# Reading a nanobody interface with a PPOX class enzyme

The surface this nanobody covers joins a patch of aromatic and proline side chains to a cluster of arginines. It belongs to the target, a PPOX class probable F420-dependent enzyme from Actinomycetes. All structures and binding effects here are computed, not measured.

Target sequence: MSKPDIPSEVVELLKKPNPAVMATVRPDGAPVSVATWYLWDDGRILLNLDAGRKRLEHLRADPRVSLTVLDSDSWYRHVSLQGTVTIEPDPDLSGIDRLSRHYTDKPYPDRDRPRVNAWLDIDTYHTWG

Starting nanobody: QVQLQESGGGLVQAGGSLRLSCAASGTDILIHMTGWYRQAPGKERELVAGIIFKGITFYADSVKSRFTISRDNAKNTVYLQMNSLKPEDTAVYYCAARNYVDPEDEYWGQGTQVTVSS

Predicted starting complex, target first:
């Protein structure tokens, strides 16, 4: 599928360190959603997880993700992104550091646990506000 | 090992004030949403106040304008300033933290008793 053209005003919302909810699918088809960090990166979304999470097992079995991003400055505004993730290791922790600097202005303090990147390729989006 | 240690509870007269502290060790509160919950005898635990990234705060309606949550990242500590205390504020107060990136990581303190006499 070709990538959607995302309007510049939606991209500006995605560039802010907003609250976001990531939805994944369990092997039995049940939805699970969690709040987490995200980063817009030139048409894709960077997500990051501790390598020991059940969410990672779910993503390896079914890479479909829905990410809803809420504008922290206006509760009427949000965007939902739907697509699939590609998983790769984050062995030097540079992925989590990008997220941490975006949200906290500091590198991620926990250096001892292995992490992975999940790159969301966006198939569709929906907005409100 | 992550630990949250509450302090500052006690007995106070109605209309008085207390300041609760929650010192974190083994992790950095900067990467967690943090907050205070309370549980009165025979009641469910309820959110009192929370603070998240960018300093955004939340309060239960029953404590709004009377309680103030704050944090000191350098001391790795979260505070709850409780003013104009009422007998209905009597409860065990718990500090809690949940990791922003891996929300499966959630931590709770052991609680500190606040008793407000009329």
């Amino acid at each position: 599928m070709s990538k959607p053209d995302i309007p510049s005003e939606v991209v500006e919302l995605l560039k802010k360190p907003n609250p976001a909810v990531m939805a994944t699918v369990r092997p039995d088809g049940a939805p699970v959603s969690v709040a987490t960090w995200y980063l817009w990166d030139d048409g894709r979304i960077l997500l990051n997880l501790d390598a020991g999470r059940k969410r990672l097992e779910h993503l390896r079995a079914d890479p479909r993700v829905s990410l809803t991003v809420l504008d922290s400055d206006s509760w009427y505004r949000h965007v939902s992104l739907q697509g699939t993730v590609t998983i790769e290791p984050d062995p030097d922790l540079s992925g989590i550091d990008r997220l941490s600097r975006h949200y906290t202005d500091k590198p991620y303090p926990d250096r001892d646990r292995p992490r992975v990147n999940a790159w969301l390729d966006i198939d569709t989006y929906h907005t409100w506000g | 090992q992550v630990q949250l240690q509450e302090s500052g509870g006690g007995l106070v007269q109605a209309g008085g004030s207390l300041r609760l502290s929650c010192a974190a060790s083994g992790t950095d509160i900067l990467i967690h949403m943090t907050g205070w919950y309370r549980q009165a005898p025979g009641k469910e635990r309820e959110l009192v106040a929370g603070i998240i990234f960018k300093g955004i705060t939340f309060y239960a309606d029953s404590v709004k304008s009377r309680f103030t949550i704050s944090r000191d990242n350098a001391k790795n500590t979260v505070y709850l300033q409780m003013n104009s205390l009422k007998p209905e504020d009597t409860a065990v107060y718990y500090c809690a933290a949940r990791n922003y990136v891996d929300p499966e990581d959630e931590y709770w303190g052991q609680g500190t008793q606040v008793t407000v006499s009329s």

Numbering is sequential along each chain rather than by an antibody scheme, and residues belong to the binder unless marked as the target's.

Of the three binding loops, CDR1 lies against the target's stretch from Thr104 to Pro109, and CDR2 touches target Pro19 and Tyr103. CDR3 covers target Trp37 and sets acidic side chains against target Arg53, Arg55 and Arg115.

## Design 1: Glu104 to Asp

Carrying Glu104 to Asp in CDR3, the binder is predicted to form a weaker interaction than the starting design. Glutamate rests against target Arg53 and forms salt bridges with target Arg53 and Arg55. Aspartate only grazes the first, and nearby Asp102 also loses its bridges to both. Since the charge is unchanged, the shorter reach is the likely problem.

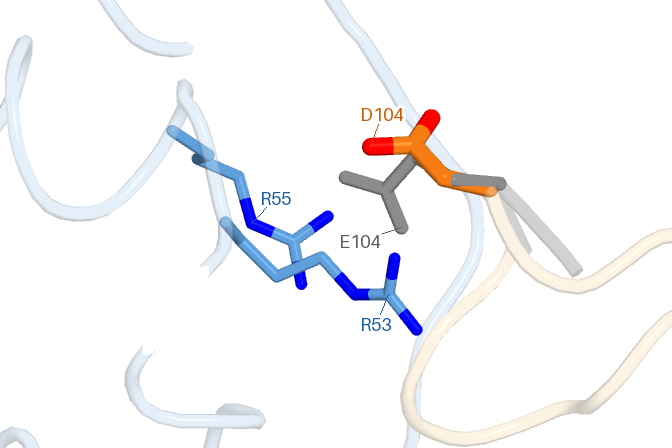
Glu104 to Asp, with the old side chain gray, the new one orange, and target Arg53 and Arg55 blue. Throughout, dashed lines are the polar contacts of just the one model drawn; the discussion ignores those that don't recur across predictions.

## Design 2: Tyr100 to Arg

The predicted outcome of Tyr100 to Arg for engagement of the target is a large loss. This CDR3 tyrosine lies against target Trp37. With arginine, the binder cannot be placed reliably, so there are no new contacts to interpret. A long, positive side chain may be unsuitable here.

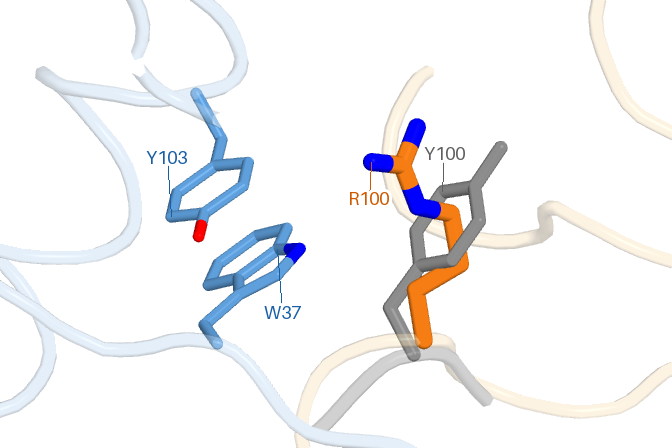
Tyr100 to Arg, with target Trp37 and Tyr103.

## Design 3: Asn99 to Tyr

After Asn99 to Tyr in CDR3, the modelled interface is plausibly less stable. Asparagine hydrogen-bonds to target Tyr108. Tyrosine instead leans on that ring and bonds to target Asp110, while Leu30 loses contact with target Lys106. The new contacts apparently do not repay those given up.

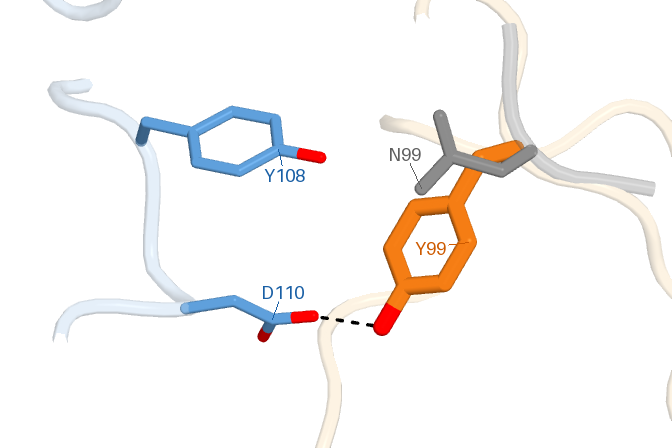
Asn99 to Tyr, with target Tyr108 and Asp110.

## Design 4: Leu30 to Phe

As a variant of the starting design, Leu30 to Phe is predicted to be a stronger binder. In CDR1, leucine touches target Thr104 and Lys106. Phenylalanine keeps both and also reaches target Pro109, although Ile31 loses contact with target Trp37. Aromatic rings often sit well against proline, which may explain the gain. This becomes the best design so far, and Phe30 is carried forward.

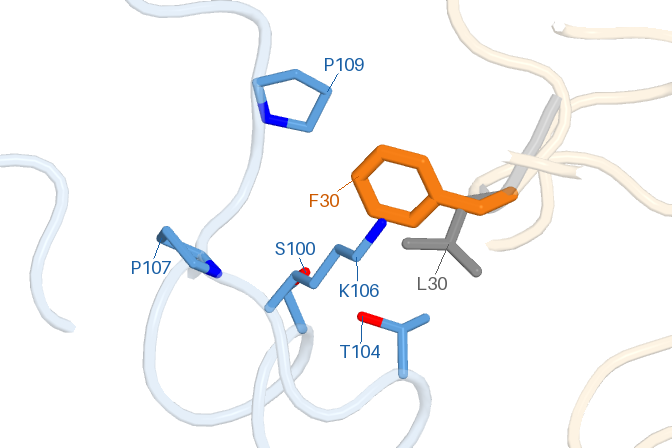
Leu30 to Phe, with target Thr104, Lys106 and Pro109.

## Design 5: Ile31 to Leu

Carrying Ile31 to Leu, the binder is expected to interact far more weakly than the best design so far. This CDR1 isoleucine nestles against target Tyr108 and Pro109, whereas the leucine variant yields no trustworthy binding arrangement. The two side chains are isomers, so the position of the branch probably matters.

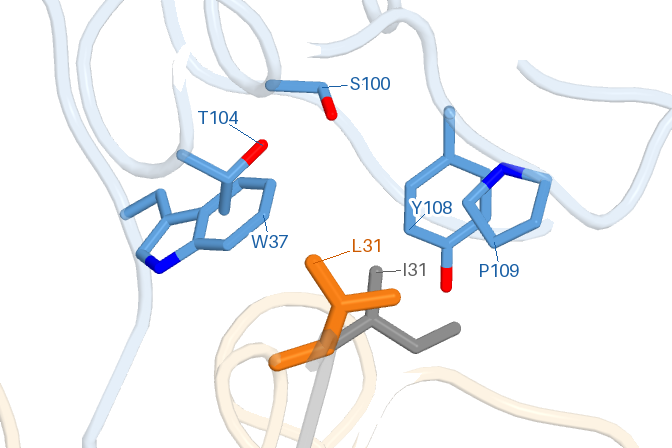
Ile31 to Leu, with target Trp37, Tyr108 and Pro109.

## Design 6: Phe30 to Gln

The computed outcome of Phe30 to Gln is a loss of binding strength. Glutamine makes a hydrogen bond to target Lys106 but gives up the ring's packing against target Thor104, Lys106 and Pro109. A polar bond, which must compete with water, seems a poor substitute for that coverage.

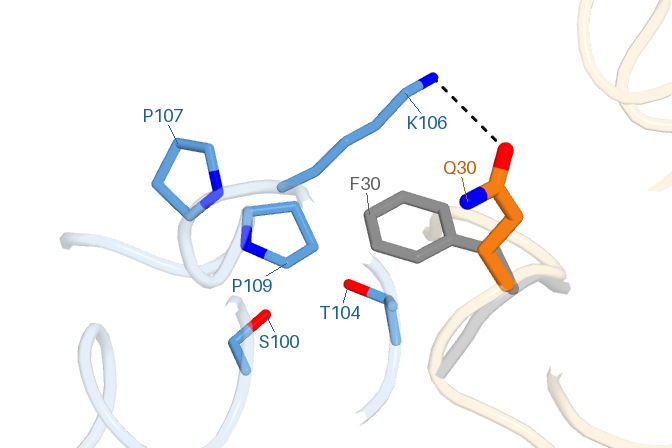
Phe30 to Gln, with target Thr104, Lys106 and Pro109.

## Design 7: Asp105 to Tyr

After Asp105 to Tyr in CDR3, the predicted interface is plausibly less stable. Aspartate forms a salt bridge with target Arg53. Tyrosine packs against target Asp50, Arg53 and Arg113 and hydrogen-bonds to them. However, Asp102 loses its own bridge to target Arg53 and sits near the like charge of target Asp50. Poorer charge pairing may outweigh the added contacts.

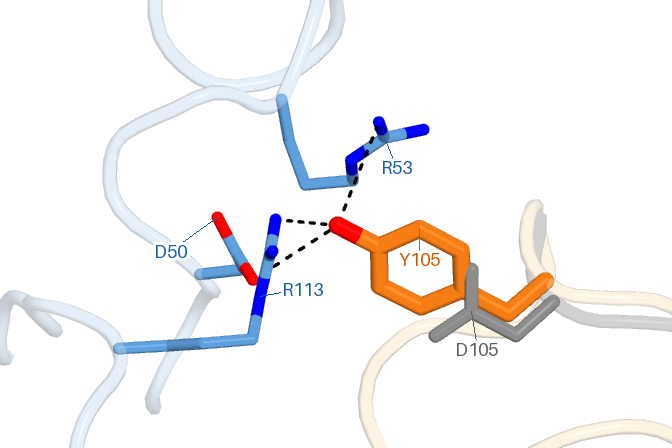
Asp105 to Tyr, with target Asp50, Arg53 and Arg113.

## Design 8: Phe30 to Val

As a variant of the best design so far, Phe30 to Val is predicted to be a weaker binder. Valine retains contact with target Thr104 but not target Lys106 or Pro109, while Ile31 regains target Trp37. Hydrophobic character without reach appears insufficient.

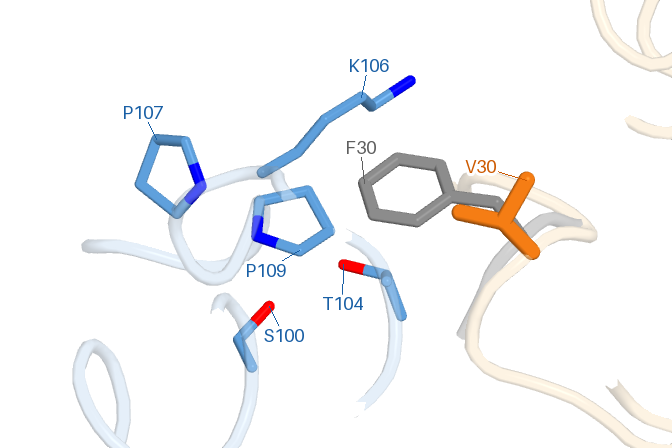
Phe30 to Val, with target Thr104, Lys106 and Pro109.

## Design 9: Lys54 to Val

Carrying Lys54 to Val in CDR2, the binder forms a far weaker predicted interaction. Lysine lies against target Pro17. Valine loses that contact and merely brushes target Tyr103, from which neighbouring Phe53 disengages. A short, branched residue may disturb how the loop sits.

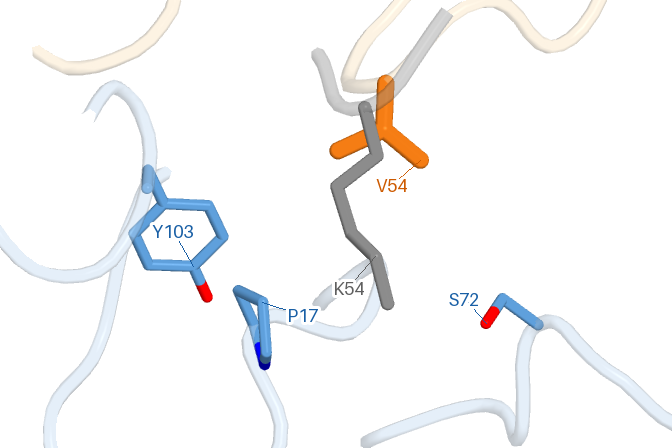
Lys54 to Val, with target Pro17, Ser72 and Tyr103.

## Design 10: Lys54 to Asp

The expected outcome of Lys54 to Asp for target engagement is a loss. Aspartate gives up target Pro17 and finds no lasting partner. Elsewhere, Ile31 regains target Trp37 and Asp102 stops packing against target Arg53. Reversing the charge costs less than introducing valine, so length and shape probably matter beyond charge alone.

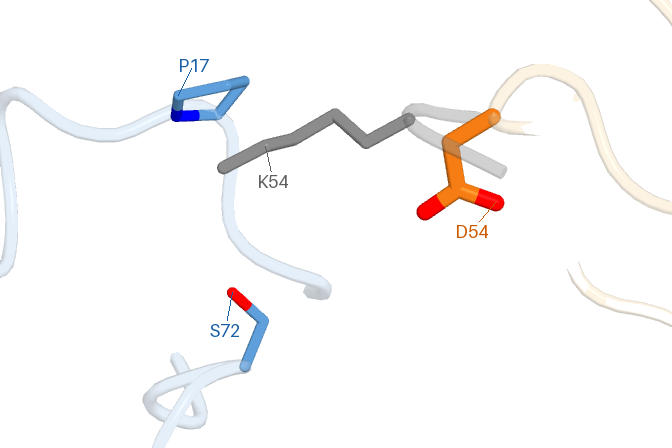
Lys54 to Asp, with target Pro17 and Ser72.

## Design 11: Asp102 to Asn

After Asp102 to Asn, the modelled interface is plausibly far less stable. This CDR3 aspartate packs against target Asp50 and Arg53, hydrogen-bonds to the former's backbone, and forms salt bridges with target Arg53, Arg55 and Arg115. With asparagine, no dependable complex emerges. The amide is similar in size but neutral, which suggests that the negative charge anchors the loop.

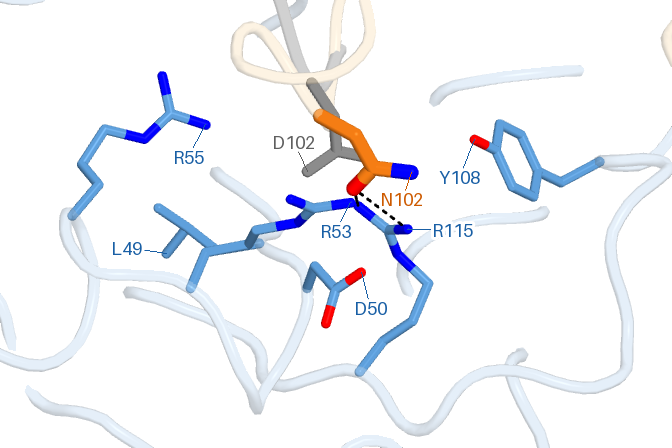
Asp102 to Asn, with target Asp50, Arg53, Arg55 and Arg115.

## Design 12: Val101 to Leu

The Val101 to Leu variant is predicted to be a far weaker binder than the best design so far. At this CDR3 position, both residues make a backbone hydrogen bond to target Thr36 and touch target Trp37, Ile96 and Tyr108. The contacts do not explain the loss, though the larger leucine might strain a snug fit.

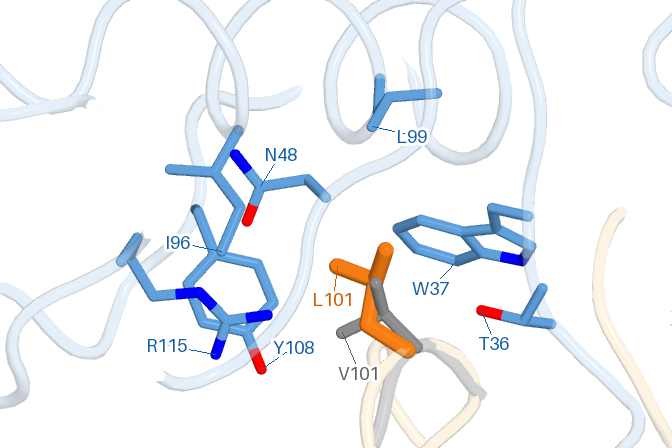
Val101 to Leu, with target Thr36, Trp37, Ile96 and Tyr108.

## Design 13: Tyr100 to Phe

Carrying Tyr100 to Phe, the binder is computed to interact far more weakly. Phenylalanine keeps the contact with target Trp37 and adds target Ala35, and Ile31 regains target Trp37. These changes do not account for the result. The missing hydroxyl may matter, although it shows no hydrogen bond to the target.

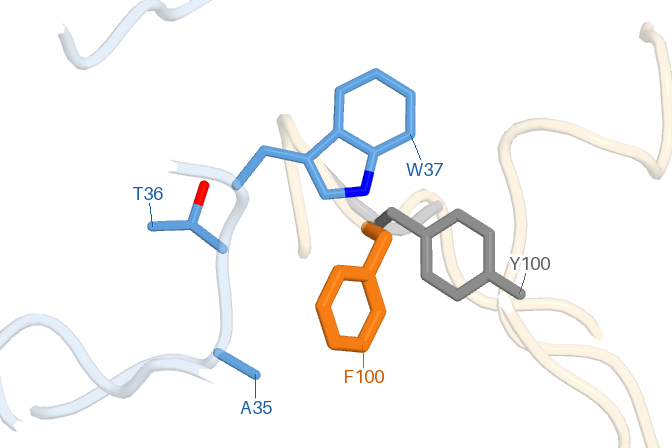
Tyr100 to Phe, with target Ala35, Thr36 and Trp37.

## Design 14: Asp28 to Glu

The predicted outcome of Asp28 to Glu for binding is essentially no change. Either acid rests against target Pro109 from CDR1, and neither forms a salt bridge with the target, which may be why length matters little. The best design so far keeps Asp28.

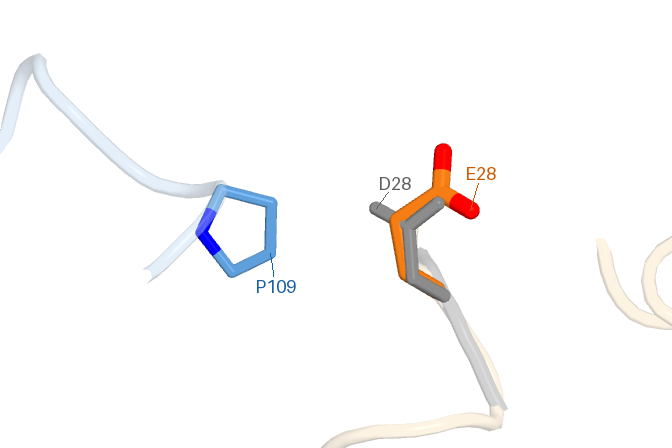
Asp28 to Glu, with target Pro109.

## Design 15: Phe30 to Pro

After Phe30 to Pro, the computed interface is plausibly less stable. Of phenylalanine's partners, proline keeps only target Thr104. Ile31 and Phe53 gain contact with target Trp37, and Ile56 with target Pro19. Meanwhile, Val101 loses its backbone bond to target Thr36, and Asp102 its packing and salt bridge with target Arg53. Besides covering less surface, the rigid proline may shift how the binder sits.

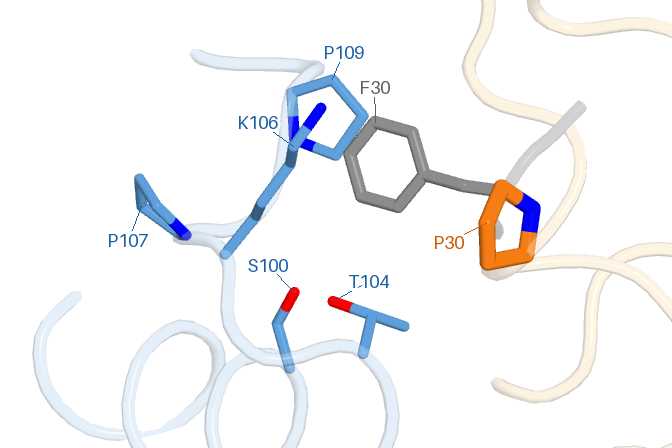
Phe30 to Pro, with target Thr104, Lys106 and Pro109.

## Design 16: Tyr100 to Glu

As a variant of the best design so far, Tyr100 to Glu is predicted to be a stronger binder. Glutamate preserves the packing against target Trp37 and adds a hydrogen bond to it, while Ile31 regains contact with the same residue. A side-chain oxygen able to accept a hydrogen bond may be what suits this position: tyrosine and glutamate offer one, whereas phenylalanine and arginine do not. The mutation is kept.

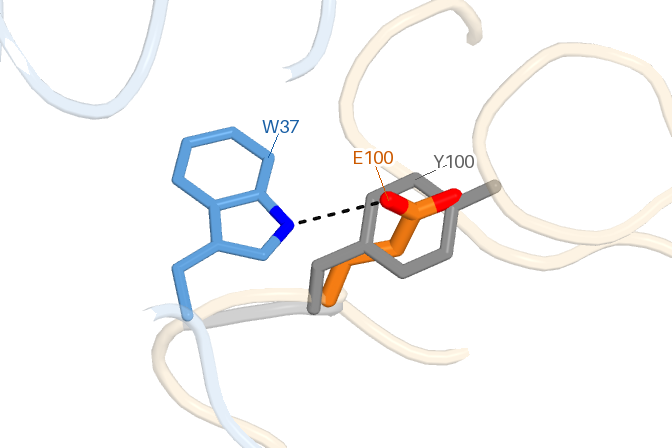
Tyr100 to Glu, with target Trp37.

## What this target wants from a binder

The best design overall combines Leu30 to Phe with Tyr100 to Glu. It is predicted to bind better than the starting nanobody, with moderate confidence in the modelled interface.

Final nanobody: QVQLQESGGGLVQAGGSLRLSCAASGTDIFIHMTGWYRQAPGKERELVAGIIFKGITFYADSVKSRFTISRDNAKNTVYLQMNSLKPEDTAVYYCAARNEVDPEDEYWGQGTQVTVSS

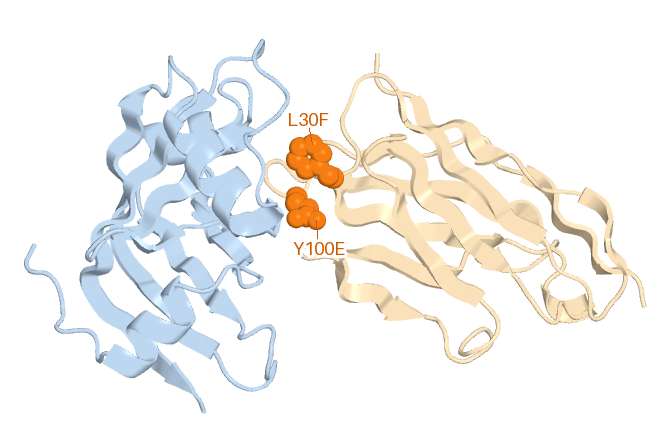
The whole final complex, with the target pale blue, the binder pale orange, and the side chains of Phe30 and Glu100 as orange spheres.

The predictions favor an acidic CDR3 facing the target's arginines, with Asp102 at the centre, the longer Glu104 nearby, and Asp105 alongside. Around target Trp37 and Tyr108, they favor hydrogen bonding from Asn99 and Glu100, together with the compact, branched Val101 and Ile31. Phe30 supplies a broad ring that reaches target Pro109, and Lys54 a long side chain that reaches target Pro17. Position 28 accepts either acid.

The predictions argue against neutralizing Asp102 or Asp105, shortening the side chains at positions 30, 54 or 104, and placing tyrosine at 99 or arginine or phenylalanine at 100. Mutations that look conservative also deserve caution, since leucine at either 31 or 101 brings a large predicted loss.